Side-chain substitutions in a minibinder against a MOSC domain-containing protein

A loop tyrosine set among arginines marks the site examined here on a MOSC domain-containing protein from Actinomycetes. Variants of a 76-residue helical minibinder were made in successive rounds, each from the running best. The structures were modeled rather than measured, so every effect on binding is a prediction.

Target sequence: MQDALPVDFEPVDLDIVGLVVSPRHRYDGRPSDGPRPAMGSDRQTSVDVRAHKGVVGDRYFGTRHRFAAVTFLAVEEVARVGASLDAPGLDPFLARRNVLTRGLDVESLVHSEFTLEQGGRSLTFRSLTRANPCAWMDVVLAPGAHQAMRGHAGIRSEPLDDGVLSVGPARLVAVRHLSPDDAAQLRREALATARRQG

Starting binder sequence: MDEKYRKLAKIVFKKIETDPQLRKNIPPKALATILKFLAKDPKDYTEEDYLDLEEALFEFYESNGMEGKFFNYLKN

Here is the predicted structure of the unmutated complex.
Amino acid sequence: MQDALPVDFEPVDLDIVGLVVSPRHRYDGRPSDGPRPAMGSDRQTSVDVRAHKGVVGDRYFGTRHRFAAVTFLAVEEVARVGASLDAPGLDPFLARRNVLTRGLDVESLVHSEFTLEQGGRSLTFRSLTRANPCAWMDVVLAPGAHQAMRGHAGIRSEPLDDGVLSVGPARLVAVRHLSPDDAAQLRREALATARRQG
Amino acid sequence: MDEKYRKLAKIVFKKIETDPQLRKNIPPKALATILKFLAKDPKDYTEEDYLDLEEALFEFYESNGMEGKFFNYLKN
Repeated sequence: MQDALPVDFEPVDLDIVGLVVSPRHRYDGRPSDGPRPAMGSDRQTSVDVRAHKGVVGDRYFGTRHRFAAVTFLAVEEVARVGASLDAPGLDPFLARRNVLTRGLDVESLVHSEFTLEQGGRSLTFRSLTRANPCAWMDVVLAPGAHQAMRGHAGIRSEPLDDGVLSVGPARLVAVRHLSPDDAAQLRREALATARRQG
Repeated sequence: MDEKYRKLAKIVFKKIETDPQLRKNIPPKALATILKFLAKDPKDYTEEDYLDLEEALFEFYESNGMEGKFFNYLKN
């Protein structure tokens, strides 16, 4: 039995600056064919989150790969990528991540369980892997964005609670880090569960 | 389901061989996982091998913007 005292976590203030729900896999053709337009209808001021399922109405809701159900991206990463490509003004909404943040080091939350507090309510997410950039980023963001976004494209997560997220101020109030090996094992366990459920 | 994963791994490998853009798009770890799976003797496949392969195949399709196609393949 471990007898250590709890370590106080210093909350981090952040803004949720965008929320995206994409009800269709609009990029299911070739990148040369372009995506279906829908950016205005995909943006939300609030979203419902369901434990182990994702964002209600999103194309990943209830996904077999539940660790990929909710994605976070810091707009600072998109700005950094834009600067590296000499392409200012990239639109972070076109990356199609569910939760766009400012003031949060999203990439540091991979392999963690982290808790956001907003409006007196808390939601915990478990991130077991990064979100990979996709080939469509060369089309919708900028030439070269696919490669430039590697390591800067956000994180995947599984929600552990039901709740609501809204555009506006929030706080990161807890983080529990996982080893990369534990994260990999948890991904395997999630897929094994999905295999048994058919 | 195991047979579906084996077939899909071979399909993806053939696509990567014939289309350099698809190879360029796949995350390196996912590619390594697919190649390791295909190099292994099928009589030695474990459940862990299939779980790792499923994740890598998902990442191939997602990285190419084709994740809907992947999920449809698994249903059929």

The first round combined I26→W + E62→D. The binder's loop residue I26 had grazed target R150, while E62, on helix 4, had hydrogen-bonded to target Y60 and formed a salt bridge with R156. The predicted outcome was a loss of binding, and the starting design was retained. W26 still only grazed its neighbor and D62 kept both interactions, but packing on target R188 was lost. The contacts did not reveal which substitution was responsible.

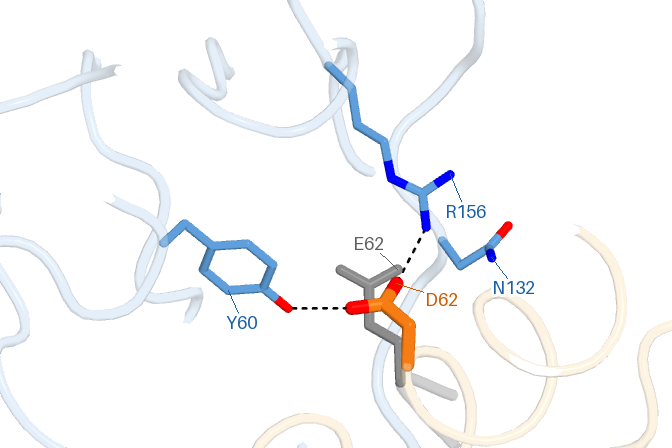
E62→D beside target Y60, N132 and R156, with the old side chain gray, the new one orange and target residues blue. The close-ups each come from a single predicted structure, whose polar contacts are dashed; the text goes by what most predictions agree on, which may be fewer bonds.

Round two introduced F58→Q + E67→K. On binder helix 4, F58 had rested against target Y60, H65 and A68; on helix 5, E67 had paired with target R59 and touched Y60. Following these substitutions, the binder was predicted to bind far less tightly and was set aside. No reliable pose emerged. Removing the ring, placing a positive charge near an arginine, or both could have been the cause.

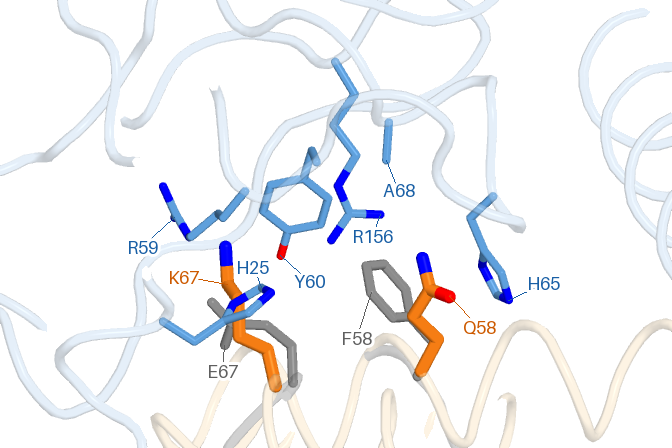
F58→Q + E67→K laid onto the earlier pose, near target R59, Y60, H65 and A68.

Round three made E54→I on helix 4, where the glutamate had a salt bridge to target R64, a hydrogen bond to H65 and contact with L191. With this substitution, binding was expected to strengthen, and the variant became the running best. I54 lay against target R195, and binder M1 gained contact with target R64, Q197 and G198. Nonpolar packing apparently outweighed the polar bonds given up.

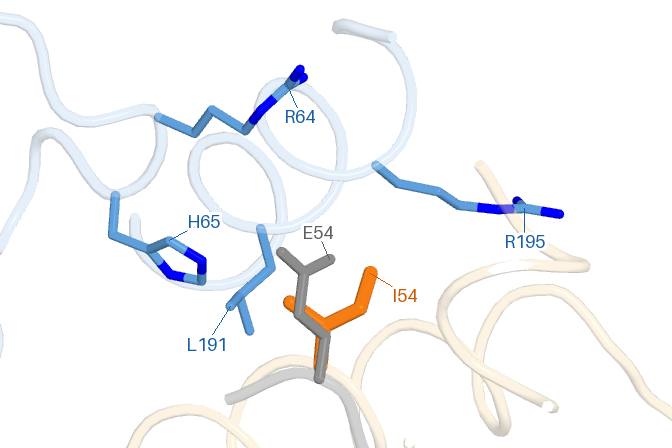
E54→I among target R64, H65, L191 and R195.

In round four, I54→A trimmed the side chain that had met target R195. The modeled association was strongly disfavored relative to the running best, so isoleucine stayed. A54 scarcely reached target H65 and L191, and binder F58 lost contact with that histidine. A methyl group was probably too small to fill the space.

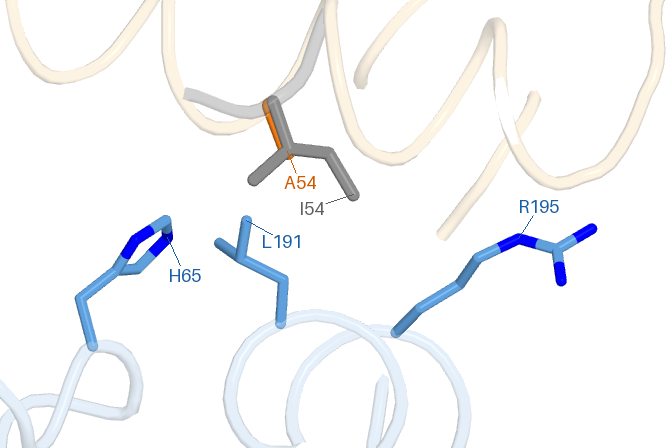
I54→A with target H65, L191 and R195.

Round five applied E62→R to a glutamate that now hydrogen-bonded to target N132 and paired with R156. The computed outcome was a large loss of binding, and the glutamate was kept. The variant could not be placed with confidence, plausibly because attraction to target R156 had become repulsion.

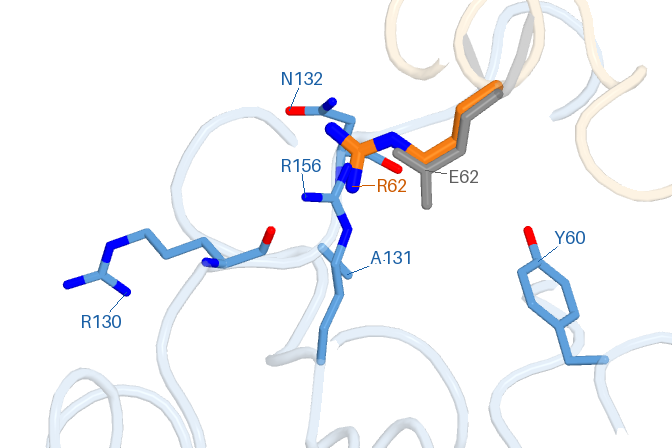
E62→R laid onto the earlier pose, near target Y60, N132 and R156.

Round six joined Y5→Q + E62→N. Binder Y5, on helix 1, had brushed target A194 and R195, while E62 had engaged target N132 and R156. This binder was predicted to bind much less tightly and was dropped. Q5 hydrogen-bonded to target R195, and N62 to target R156 and the N132 backbone. Neutral hydrogen bonds may have been a poor replacement for the salt bridge, although the two substitutions were not separated.

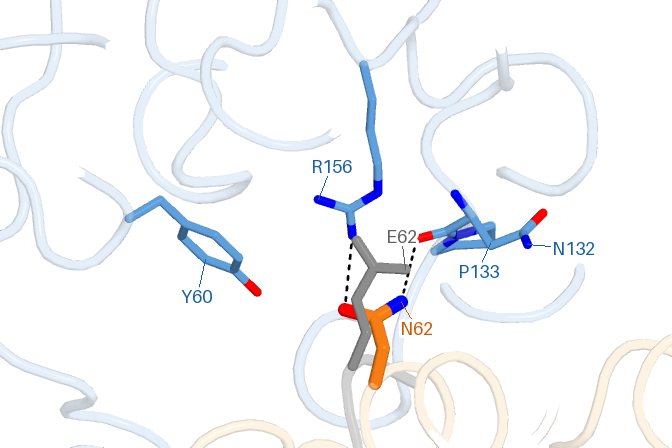
E62→N with target Y60, N132, P133 and R156.

Round seven placed M1→E at the binder's N-terminus, where methionine had touched target R64, R195, Q197 and G198. Binding was expected to persist essentially unchanged, and methionine remained. E1 formed a salt bridge with target R64 and still touched G198, so the new charge pair perhaps offset the lost packing.

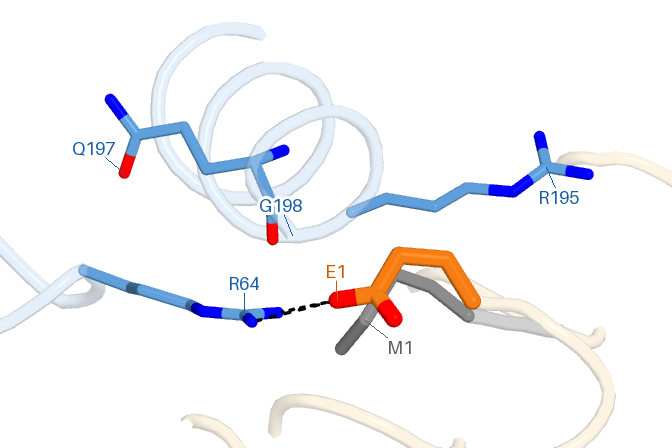
M1→E among target R64, R195, Q197 and G198.

Round eight tested L74→Y on helix 5, where leucine had leaned on target R64 and made a backbone hydrogen bond to it. The modeled association was disfavored, leaving the running best in place. Y74 kept the packing without the hydrogen bond, and binder M1 lost target R64 and Q197. The larger ring may have disturbed the arrangement around that arginine.

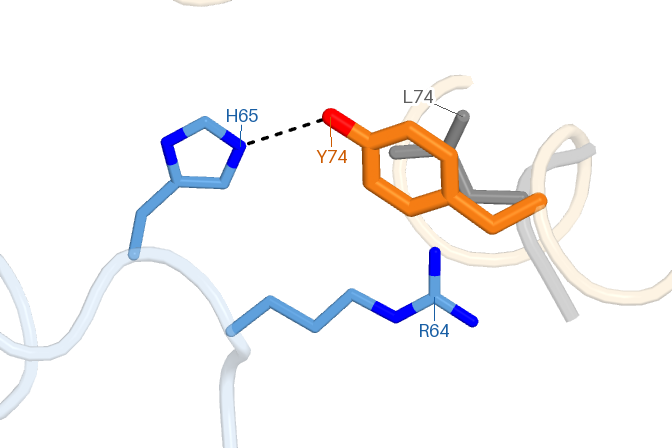
L74→Y beside target R64 and H65.

Round nine combined F58→E + L74→S. Binder F58 had nestled among target Y60, H65, F67 and A68, and L74 had held target R64. The predicted outcome was a large loss of binding, and neither substitution was kept. No dependable pose was obtained. As in round two, removing a ring from an aromatic patch was a likely cause, though F58 was never changed alone.

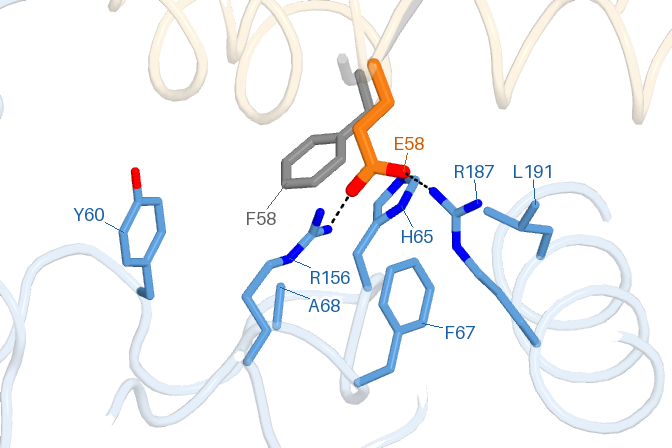
F58→E with target Y60, H65, F67, A68 and their neighbors.

In round ten, Y50→R replaced a helix 4 tyrosine that had lain against target R195. Following this substitution, the binder was predicted to bind far less tightly, and tyrosine was retained. R50 still touched target R195 but brought two positive charges together, which presumably made the contact repulsive.

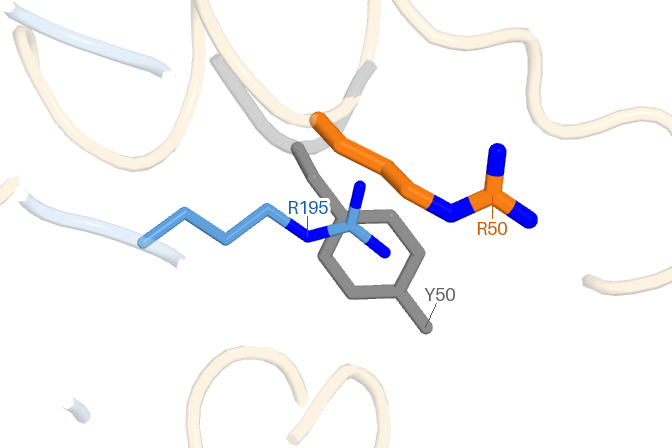
Y50→R next to target R195.

Round eleven introduced G65→Q in a binder loop that had skimmed target Y27, D28, C134 and W136. Binding was expected to stay about the same, and glycine was kept. Q65 pressed against target Y27, C134 and W136 and hydrogen-bonded to R96. Why these additions brought no advantage was not evident from the contacts.

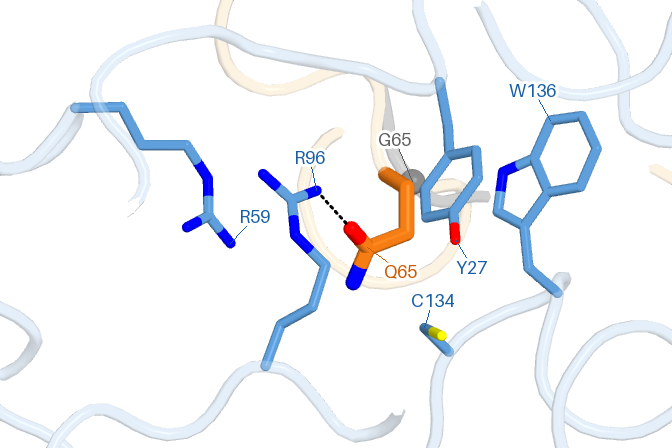
G65→Q near target Y27, R96, C134 and W136.

Round twelve made L51→D on helix 4, where leucine had fitted against R188, L191, A192 and R195 of a target helix. The computed association was strongly disfavored, so leucine stayed. D51 still touched target L191 and A192 and gained a salt bridge to R195. That pairing probably could not repay the cost of partly burying a carboxylate against nonpolar surface.

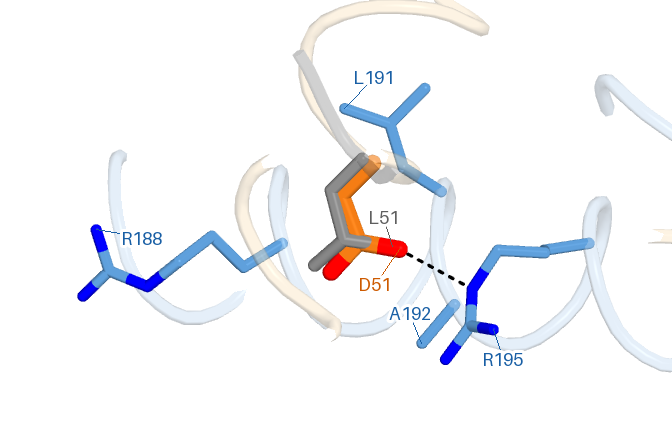
L51→D against target R188, L191, A192 and R195.

Round thirteen joined E55→Y + E59→V on helix 4. E55 had paired with target R187 and touched L191, whereas E59 had only grazed target N132 and R156. The predicted outcome was a gain in binding, and both substitutions entered the running best. Y55 spread across target F67, T129 and L191, while V59 hardly met target N132. The ring's broader packing offered a plausible explanation, but the credit could not be divided between the two.

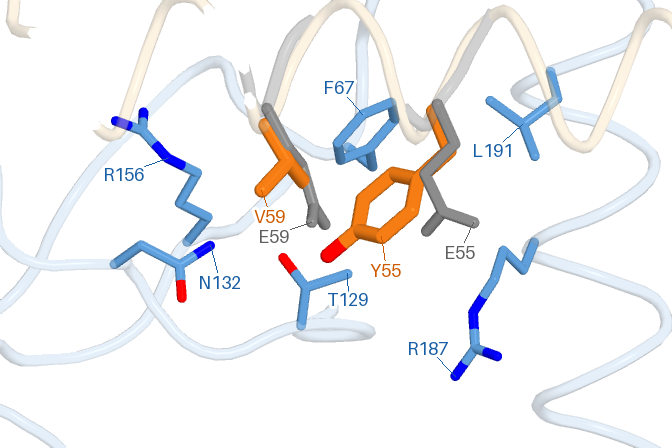
E55→Y + E59→V with target F67, T129, N132, R156, R187 and L191.

Round fourteen applied E67→M to the helix 5 glutamate that had paired with target R59 and rested on Y60. Binding was expected to strengthen, and methionine was carried forward. M67 kept the contact with target Y60 without the salt bridge; elsewhere, binder Y55 gained a hydrogen bond to target R156 and binder F58 regained target H65. A flexible nonpolar chain may have suited the target tyrosine better than a charged one.

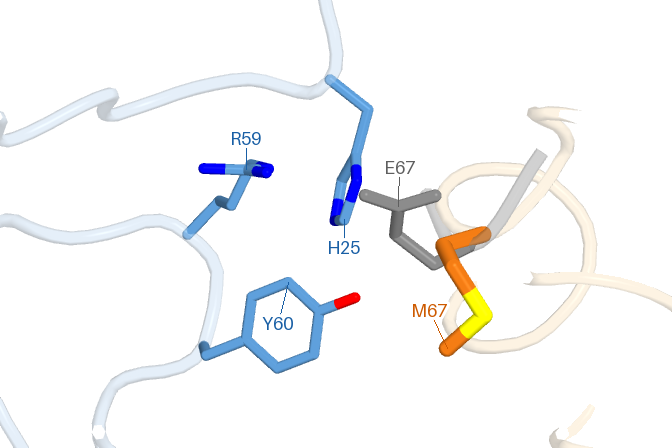
E67→M beside target H25, R59 and Y60.

Round fifteen combined K24→E + E62→R. Binder K24, on helix 2, had made no lasting target contact, while E62 had still held target N132 and R156. This binder was predicted to bind far less tightly and was discarded. Its position on the target was uncertain. Round five suggested that the charge reversal at position 62 was sufficient to explain the result.

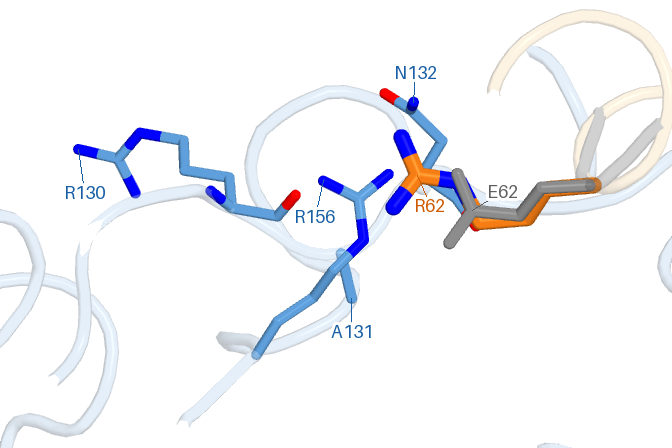
E62→R laid onto the earlier pose, near target R130, A131, N132 and R156.

Round sixteen introduced E48→A + L51→F on helix 4. E48 had brushed target R188, and L51 had sat against target R188, L191, A192 and R195. The modeled association was on par with the running best, which was retained. A48 made no stable contact, while F51 kept all of leucine's partners, suggesting room for a larger hydrophobic side chain.

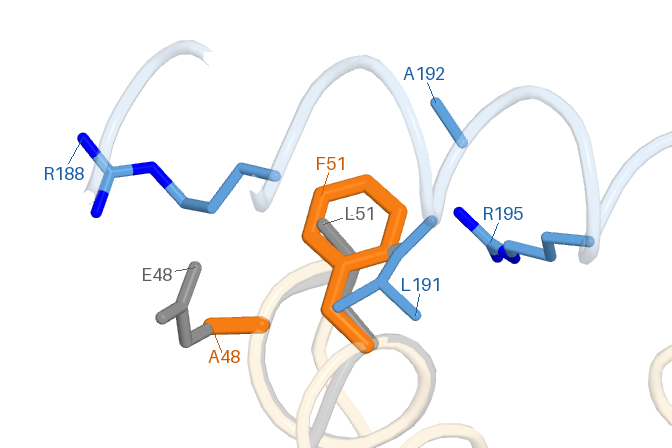
E48→A + L51→F with target R188, L191, A192 and R195.

The best design overall came from round fourteen and carried E54→I + E55→Y + E59→V + E67→M. It was predicted to bind far better than the start, with a confidently modeled interface.

Final binder sequence: MDEKYRKLAKIVFKKIETDPQLRKNIPPKALATILKFLAKDPKDYTEEDYLDLIYALFVFYESNGMMGKFFNYLKN

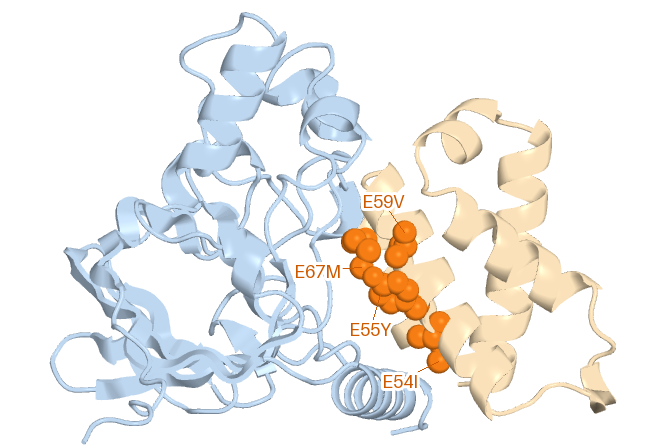
The whole final complex, with the target pale blue, the binder pale orange and side chains that differ from the start as orange spheres.

Although the site was rich in arginine, the predictions favored a largely hydrophobic face on binder helix 4. Against the target helix bearing L191 and R195, they favored tyrosine at binder position 50, leucine or phenylalanine at 51 and isoleucine at 54. Around target Y60, H65 and F67, they favored phenylalanine at 58, tyrosine at 55 (tested only with valine at 59) and, from helix 5, methionine at 67. The charged residue with the best support was glutamate at 62, facing target N132 and R156. The predictions argued against arginine at binder positions 50 and 62, aspartate at 51, alanine at 54, tyrosine at 74 and, from paired substitutions only, polar replacements for F58.